Designing a nanobody against a bacterial DUF503 protein

The target is a bacterial DUF503 domain-containing protein. The site spans a helix bearing both acidic and hydrophobic side chains, the neighbouring beta strands, and the loop leading out of that helix. All structures and changes in binding described here are computational predictions, not laboratory measurements.

Target sequence: MKCCLGLLTVELHFGESRSLKDRRRIMNSVKERIRQRFNVSVAEADFGDVWQRGGLIISGAAVTPAAVEQCFRSLLSFLEEDPRILVISPQIRYYE

Starting nanobody: QVQLQESGGGLVQAGDSLRLSCAASGRTSSISSMGWFRQAPGKEREFVAGIALINGATHYADFVKGRFTISRDNVKNTVYLQMNSLKPEDTAVYYCAANVEYYDGGRFLAYEYWGQGTQVTVSS

The predicted pose of the binder on its target:
Amino acid sequence: MKCCLGLLTVELHFGESRSLKDRRRIMNSVKERIRQRFNVSVAEADFGDVWQRGGLIISGAAVTPAAVEQCFRSLLSFLEEDPRILVISPQIRYYE
Amino acid sequence: QVQLQESGGGLVQAGDSLRLSCAASGRTSSISSMGWFRQAPGKEREFVAGIALINGATHYADFVKGRFTISRDNVKNTVYLQMNSLKPEDTAVYYCAANVEYYDGGRFLAYEYWGQGTQVTVSS
């Protein structure tokens, strides 16, 4: 059976001064918007309240690597257009 | 492949200004964002400012409080950090970073590249 699993990790920085509670609200919004548009699993990396950044762990599976790659390209573009956040340290790994 | 070179660091007194530059070379059309981080001795590297290249949106850490401004020269693939009203707490090595996204061998890849850093020292 041919298949591909992709793992996309990103760090996010918030574009305005906010409390950890406000950053939580934006992060939850970002995760929900990803789930509405993309067939992926989304988890948050644990940075605790002493970290300045949020993190997302995103996995996608498809029959072909090309399908996973197009999904992740579209997903990164979607995140990069959101003015509330800045994507940093994106990294993609593929498992076949 | 992207290479980043910072410049403009130095020794200044509290209240002074400095302008840092970061020149990108190599596969610069694949850069999606650029930014500045800093690391003081014994501390973790922390975000300072960033700019998304697709829409020009800027982002600042809370400690900036309007003192720093990030800007971009679209023609030269260079970003600047204008640092005004410098404080001794701003003493750190400042690093430029760039997010890069591209197809290599038909595979979509994403990485972050870093410069070597430039020292900023603010004396009282």

Residues are numbered sequentially along each chain, not by an antibody scheme. Every mutation is in the nanobody, and each trial is compared with the parent sequence, meaning the best design up to that point.

Trial 1. With A to W at position 52, in CDR2, predicted affinity decreases sharply. The alanine only grazes target L86, and the tryptophan variant cannot be placed reliably on the target. A large, rigid ring may fit poorly here, though there are no dependable contacts to confirm it.

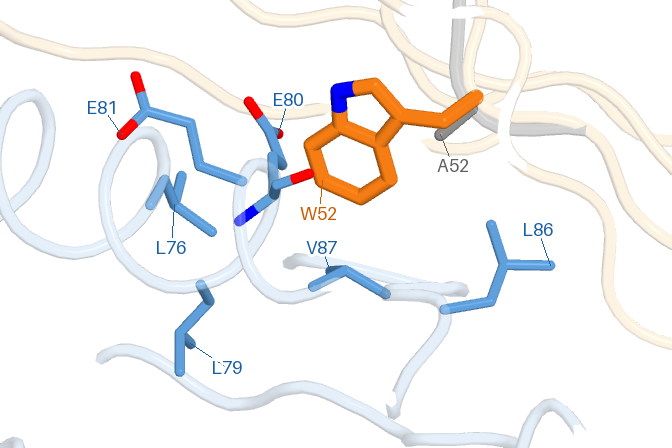
A to W at position 52, overlaid on the parent's pose, with the old side chain gray, the new one orange and target residues including E80 and L86 blue. Throughout, dashed lines are the polar contacts of just the one model drawn; the text follows the consensus of the predictions, so the two can differ.

Trial 2. R to W at position 107, in CDR3, is expected to give a much weaker binder. The arginine forms salt bridges with target E69 and E96 and rests against Y94, whereas the mutant has no well-defined binding mode. Tryptophan cannot pair with those acids as arginine does, so the lost charge is a plausible cause.

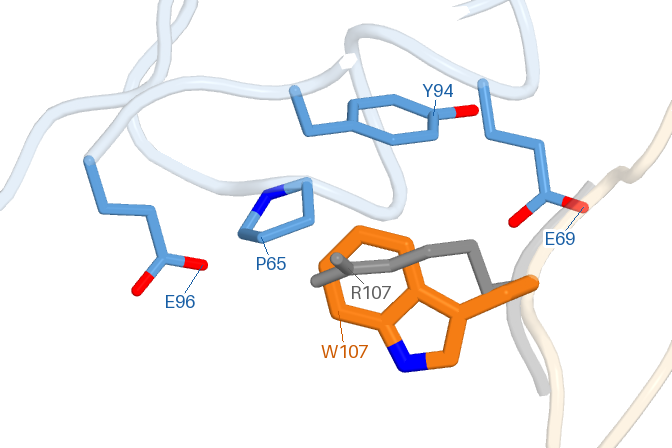
R to W at position 107, with target P65, E69, Y94 and E96.

Trial 3. Next door, F to L at position 108 decreases predicted affinity. Leucine keeps the backbone hydrogen bond to target Y94 and the contacts with F72, R73 and I92, but no longer reaches E69 or L76. Among other shifts, nanobody S32 loses its hydrogen bond to target E80. The smaller side chain probably covers the helix less well than a ring.

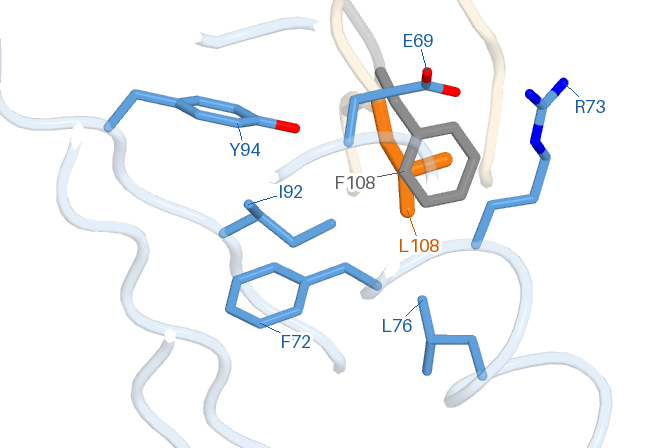
F to L at position 108, among target E69, F72, R73, L76, I92 and Y94.

Trial 4. The variant with A to L at position 52 is expected to be a far weaker binder. Alanine's light touch on target L86 gives way to a complex too uncertain to interpret. As with tryptophan, hydrophobic bulk seems ill suited to this spot.

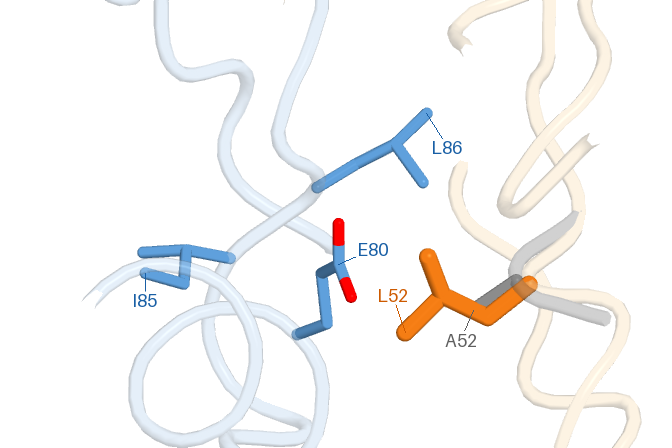
A to L at position 52, overlaid on the parent's pose near target E80, I85 and L86.

Trial 5. With E to Y at position 101, in CDR3, predicted affinity increases. The glutamate lies against target L76 but puts its negative charge close to E80. Tyrosine keeps the L76 contact, packs against E80 and P90, and hydrogen bonds to E80. Replacing a likely repulsion with these contacts appears to outweigh losses elsewhere, including the hydrogen bond from nanobody N99 to the backbone of target S89. Y101 joins the parent sequence.

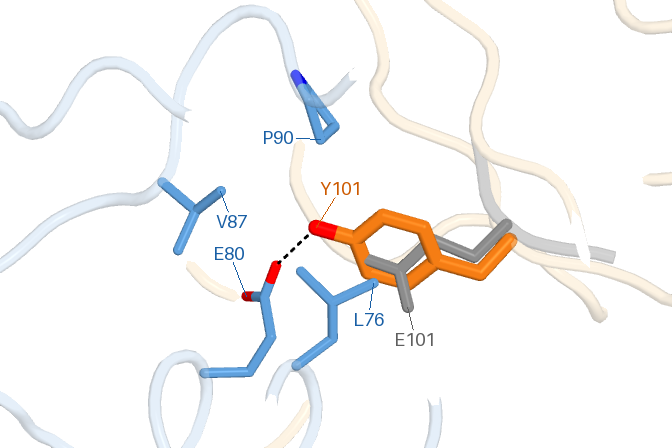
E to Y at position 101, with target L76, E80, V87 and P90.

Trial 6. I to L at position 54, in CDR2, leaves predicted affinity about the same. Isoleucine contacts target E80 and E81, and leucine only E81. Hydrophobic packing against these acids presumably contributes little, and I54 stays.

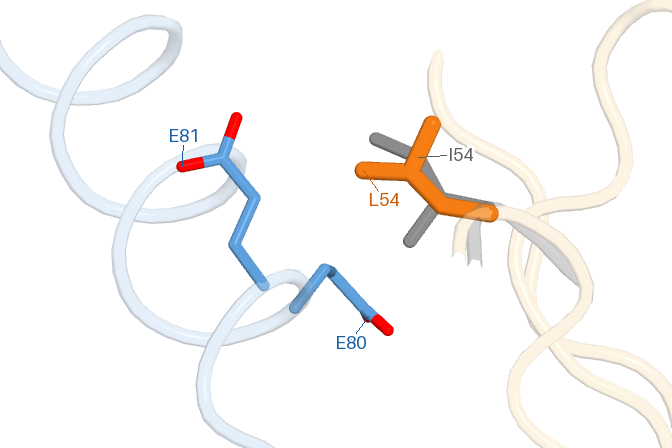
I to L at position 54, beside target E80 and E81.

Trial 7. Y to R at position 103, in CDR3, makes no appreciable difference to predicted affinity. The tyrosine leans on target R73, while arginine forms a salt bridge with E69 but sits near the like charge of R73. Attraction and repulsion may cancel, and the mutation is not kept.

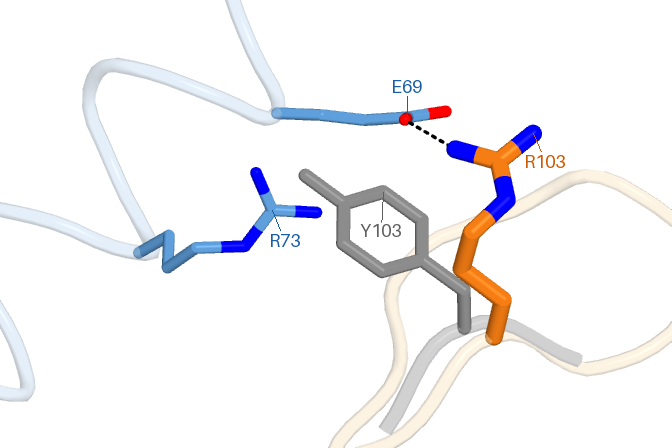
Y to R at position 103, with target E69 and R73.

Trial 8. This trial combines I to A at position 54, Y to F at position 101, F to Y at position 108 and E to R at position 112. Predicted affinity decreases steeply. No trustworthy complex emerges, so only the parent's contacts offer clues. Phenylalanine lacks the hydroxyl available to Y101 for bonding to target E80, alanine has less reach toward E80 and E81, and arginine reverses the charge of a CDR3 residue that hydrogen bonds to target S89. The loss cannot be assigned to any one mutation.

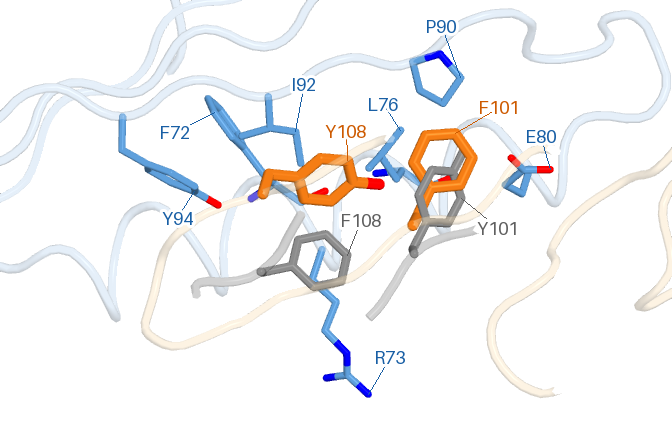
F to Y at position 108 and Y to F at position 101, overlaid on the parent's pose with target residues including R73, L76, E80 and I92.

Trial 9. After S to A at position 32, in CDR1, the nanobody is expected to bind about as well as before. Alanine still packs against target E80 but gives up serine's hydrogen bond to it, which suggests that bond is dispensable. The parent sequence retains S32.

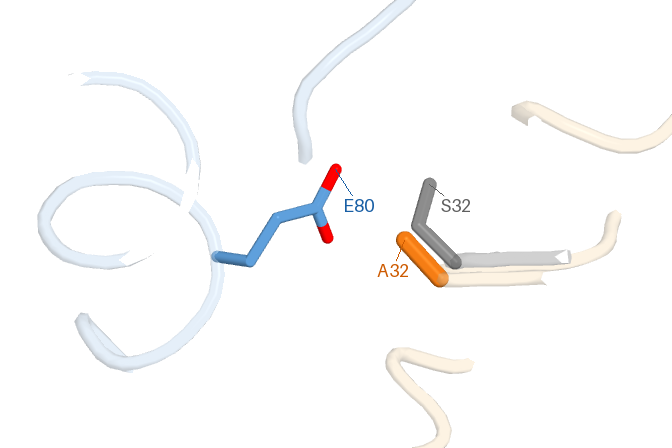
S to A at position 32, next to target E80.

Trial 10. A to K at position 52 is expected to make a stronger binder. Where alanine only brushes target E80 and L86, lysine packs against both and hydrogen bonds to the backbone of L79, E80, D82 and I85. Nearby, nanobody H59 trades its bond to the target I85 backbone for contacts with H13, and nanobody S32 loses its bond to E80. The end of a helix exposes carbonyl oxygens that suit an amino group on a flexible chain, which could explain why lysine helps where tryptophan and leucine do harm. K52 is carried forward.

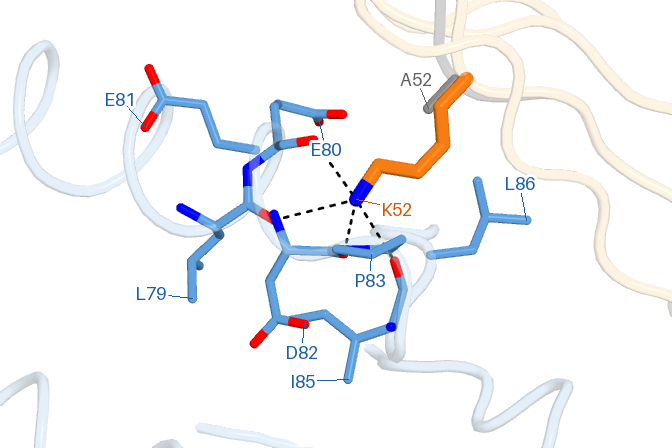
A to K at position 52, with target L79 through P83, I85 and L86.

Trial 11. CDR3 receives N to V at position 99, V to A at position 100, L to Q at position 109 and E to Q at position 112. Together they increase predicted affinity. V99 stays against target P90 but loses asparagine's bond to the V87 backbone, and position 100 has no consistent contact either way. Q109 touches target Y94 more lightly than leucine does, while Q112 keeps the bond to the backbone of target S89 but not to its side chain. Nanobody S32 regains its bond to target E80, and nanobody Y103 loosens its contact with R73. These changes, mostly losses, do not explain the gain or single out a mutation. All four enter the parent sequence.

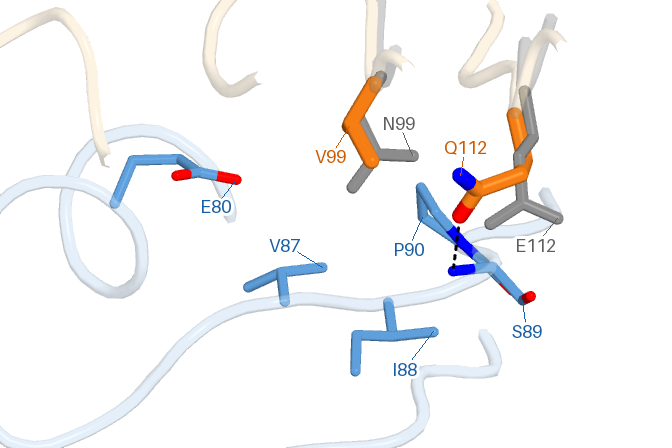
E to Q at position 112 and N to V at position 99, with target E80 and V87 through P90.

Trial 12. Predicted affinity is essentially unchanged by G to L at position 106, in CDR3. Both residues merely skim target E69, so the added side chain apparently finds little to pack against. Glycine remains.

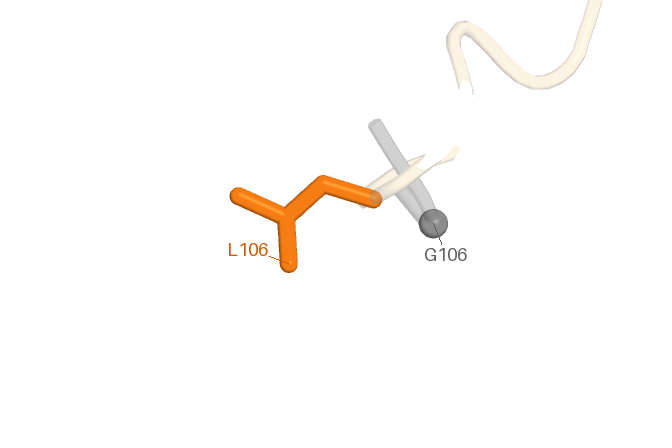
G to L at position 106, with no target residue near enough to draw.

Trial 13. F to Y at position 108, now on its own, is expected to give a comparable binder. Tyrosine keeps the backbone bond to target Y94 and the packing against E69 and R73, though it loses L76 and I92. Set beside the leucine result, this suggests that the aromatic ring matters more than its exact contacts. F108 is retained.

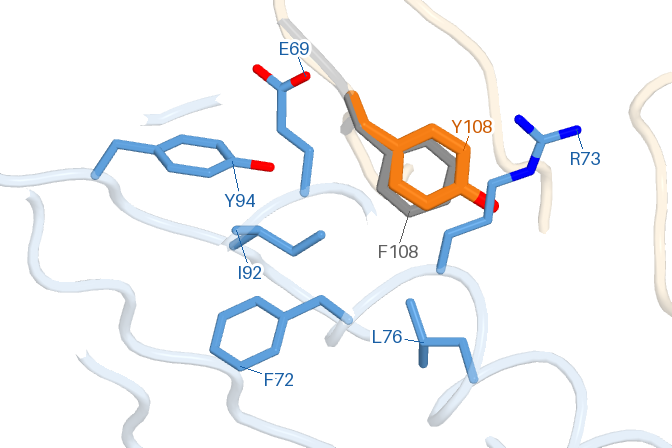
F to Y at position 108, among target E69, F72, R73, L76, I92 and Y94.

Trial 14. Y to R at position 103, repeated in the current parent sequence, again leaves predicted affinity level. The tyrosine now makes only glancing contact with target E69 and R73. Arginine once more forms a salt bridge with E69 while approaching the positive R73, with no evident net benefit, and is not adopted.

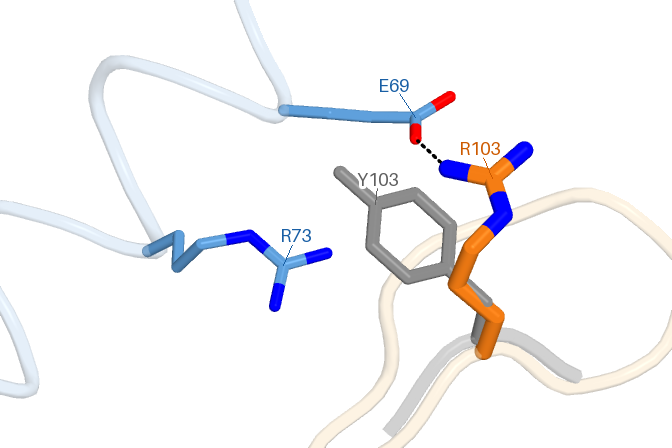
Y to R at position 103 in the current parent, near target E69 and R73.

Trial 15. With Y to H at position 103, predicted affinity holds steady. Histidine turns tyrosine's faint contact with target E69 into a hydrogen bond, without arginine's close approach of like charges. Since that brings no gain either, the position probably contributes little, and Y103 stays.

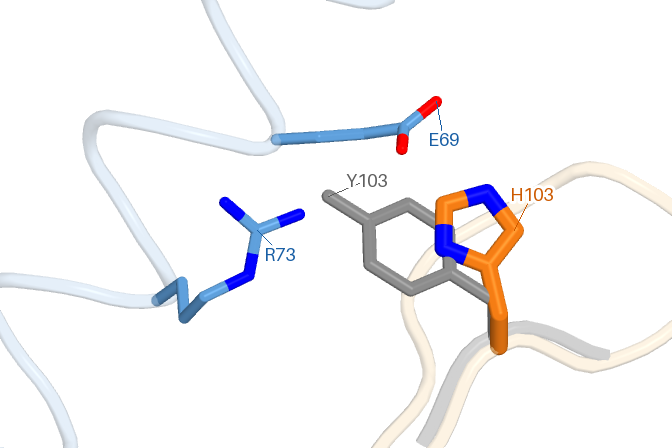
Y to H at position 103, with target E69 and R73.

Trial 16. The mutations are S to A at position 32, I to V at position 54, T to K at position 58 and Y to E at position 111. The variant is expected to bind much like its parent. A32 loses the hydrogen bond to target E80, while V54 packs more fully against E80 and E81. Before and after, position 58 in CDR2 has no persistent target contact, and position 111 in CDR3 only grazes target P90. The effects may be individually small or may offset one another, and none of the mutations is kept.

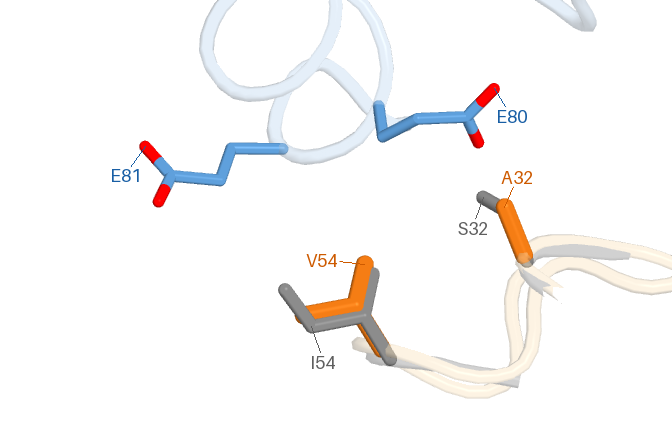
I to V at position 54 and S to A at position 32, beside target E80 and E81.

The best design is the one from trial 11, which differs from the start by K52, V99, A100, Y101, Q109 and Q112. It is expected to be a much stronger binder than the starting nanobody, and its interface is predicted with confidence.

Final nanobody: QVQLQESGGGLVQAGDSLRLSCAASGRTSSISSMGWFRQAPGKEREFVAGIKLINGATHYADFVKGRFTISRDNVKNTVYLQMNSLKPEDTAVYYCAAVAYYYDGGRFQAYQYWGQGTQVTVSS

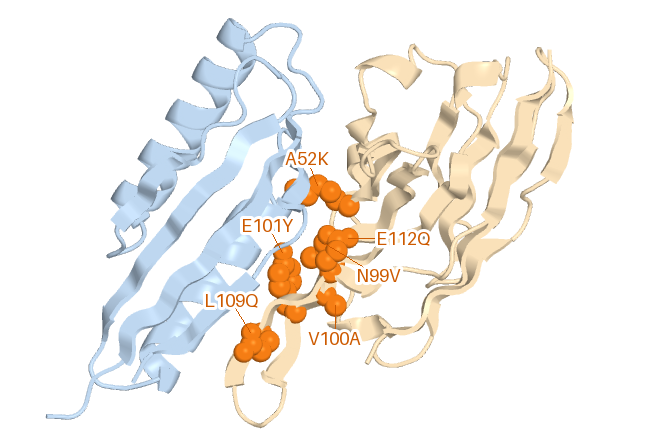
The final complex, with the target pale blue, the nanobody pale orange and side chains that differ from the start as orange spheres.

For this target, the predictions favor positive charges toward both ends of the contacted helix, with aromatic rings between them. Nanobody R107 pairs with target E69 and E96, while K52 reaches the backbone where the helix turns into a loop. In between, F108 covers target R73, L76 and I92, with tyrosine an acceptable substitute, and Y101 spans target L76 and P90 while hydrogen bonding to E80. Along the strands, nanobody F37, F47 and H59 meet the patch formed by target H13, L86 and I88, and nanobody V99, A110 and Q112 meet target S89, P90 and I92, although none of these is tested alone.

The predictions disfavor hydrophobic bulk at nanobody position 52, an acid at 101 facing target E80, tryptophan in place of the charge at 107, and leucine in place of the ring at 108. Positions 32, 54, 103 and 106 tolerate the single mutations tried, with no predicted gain from any of them.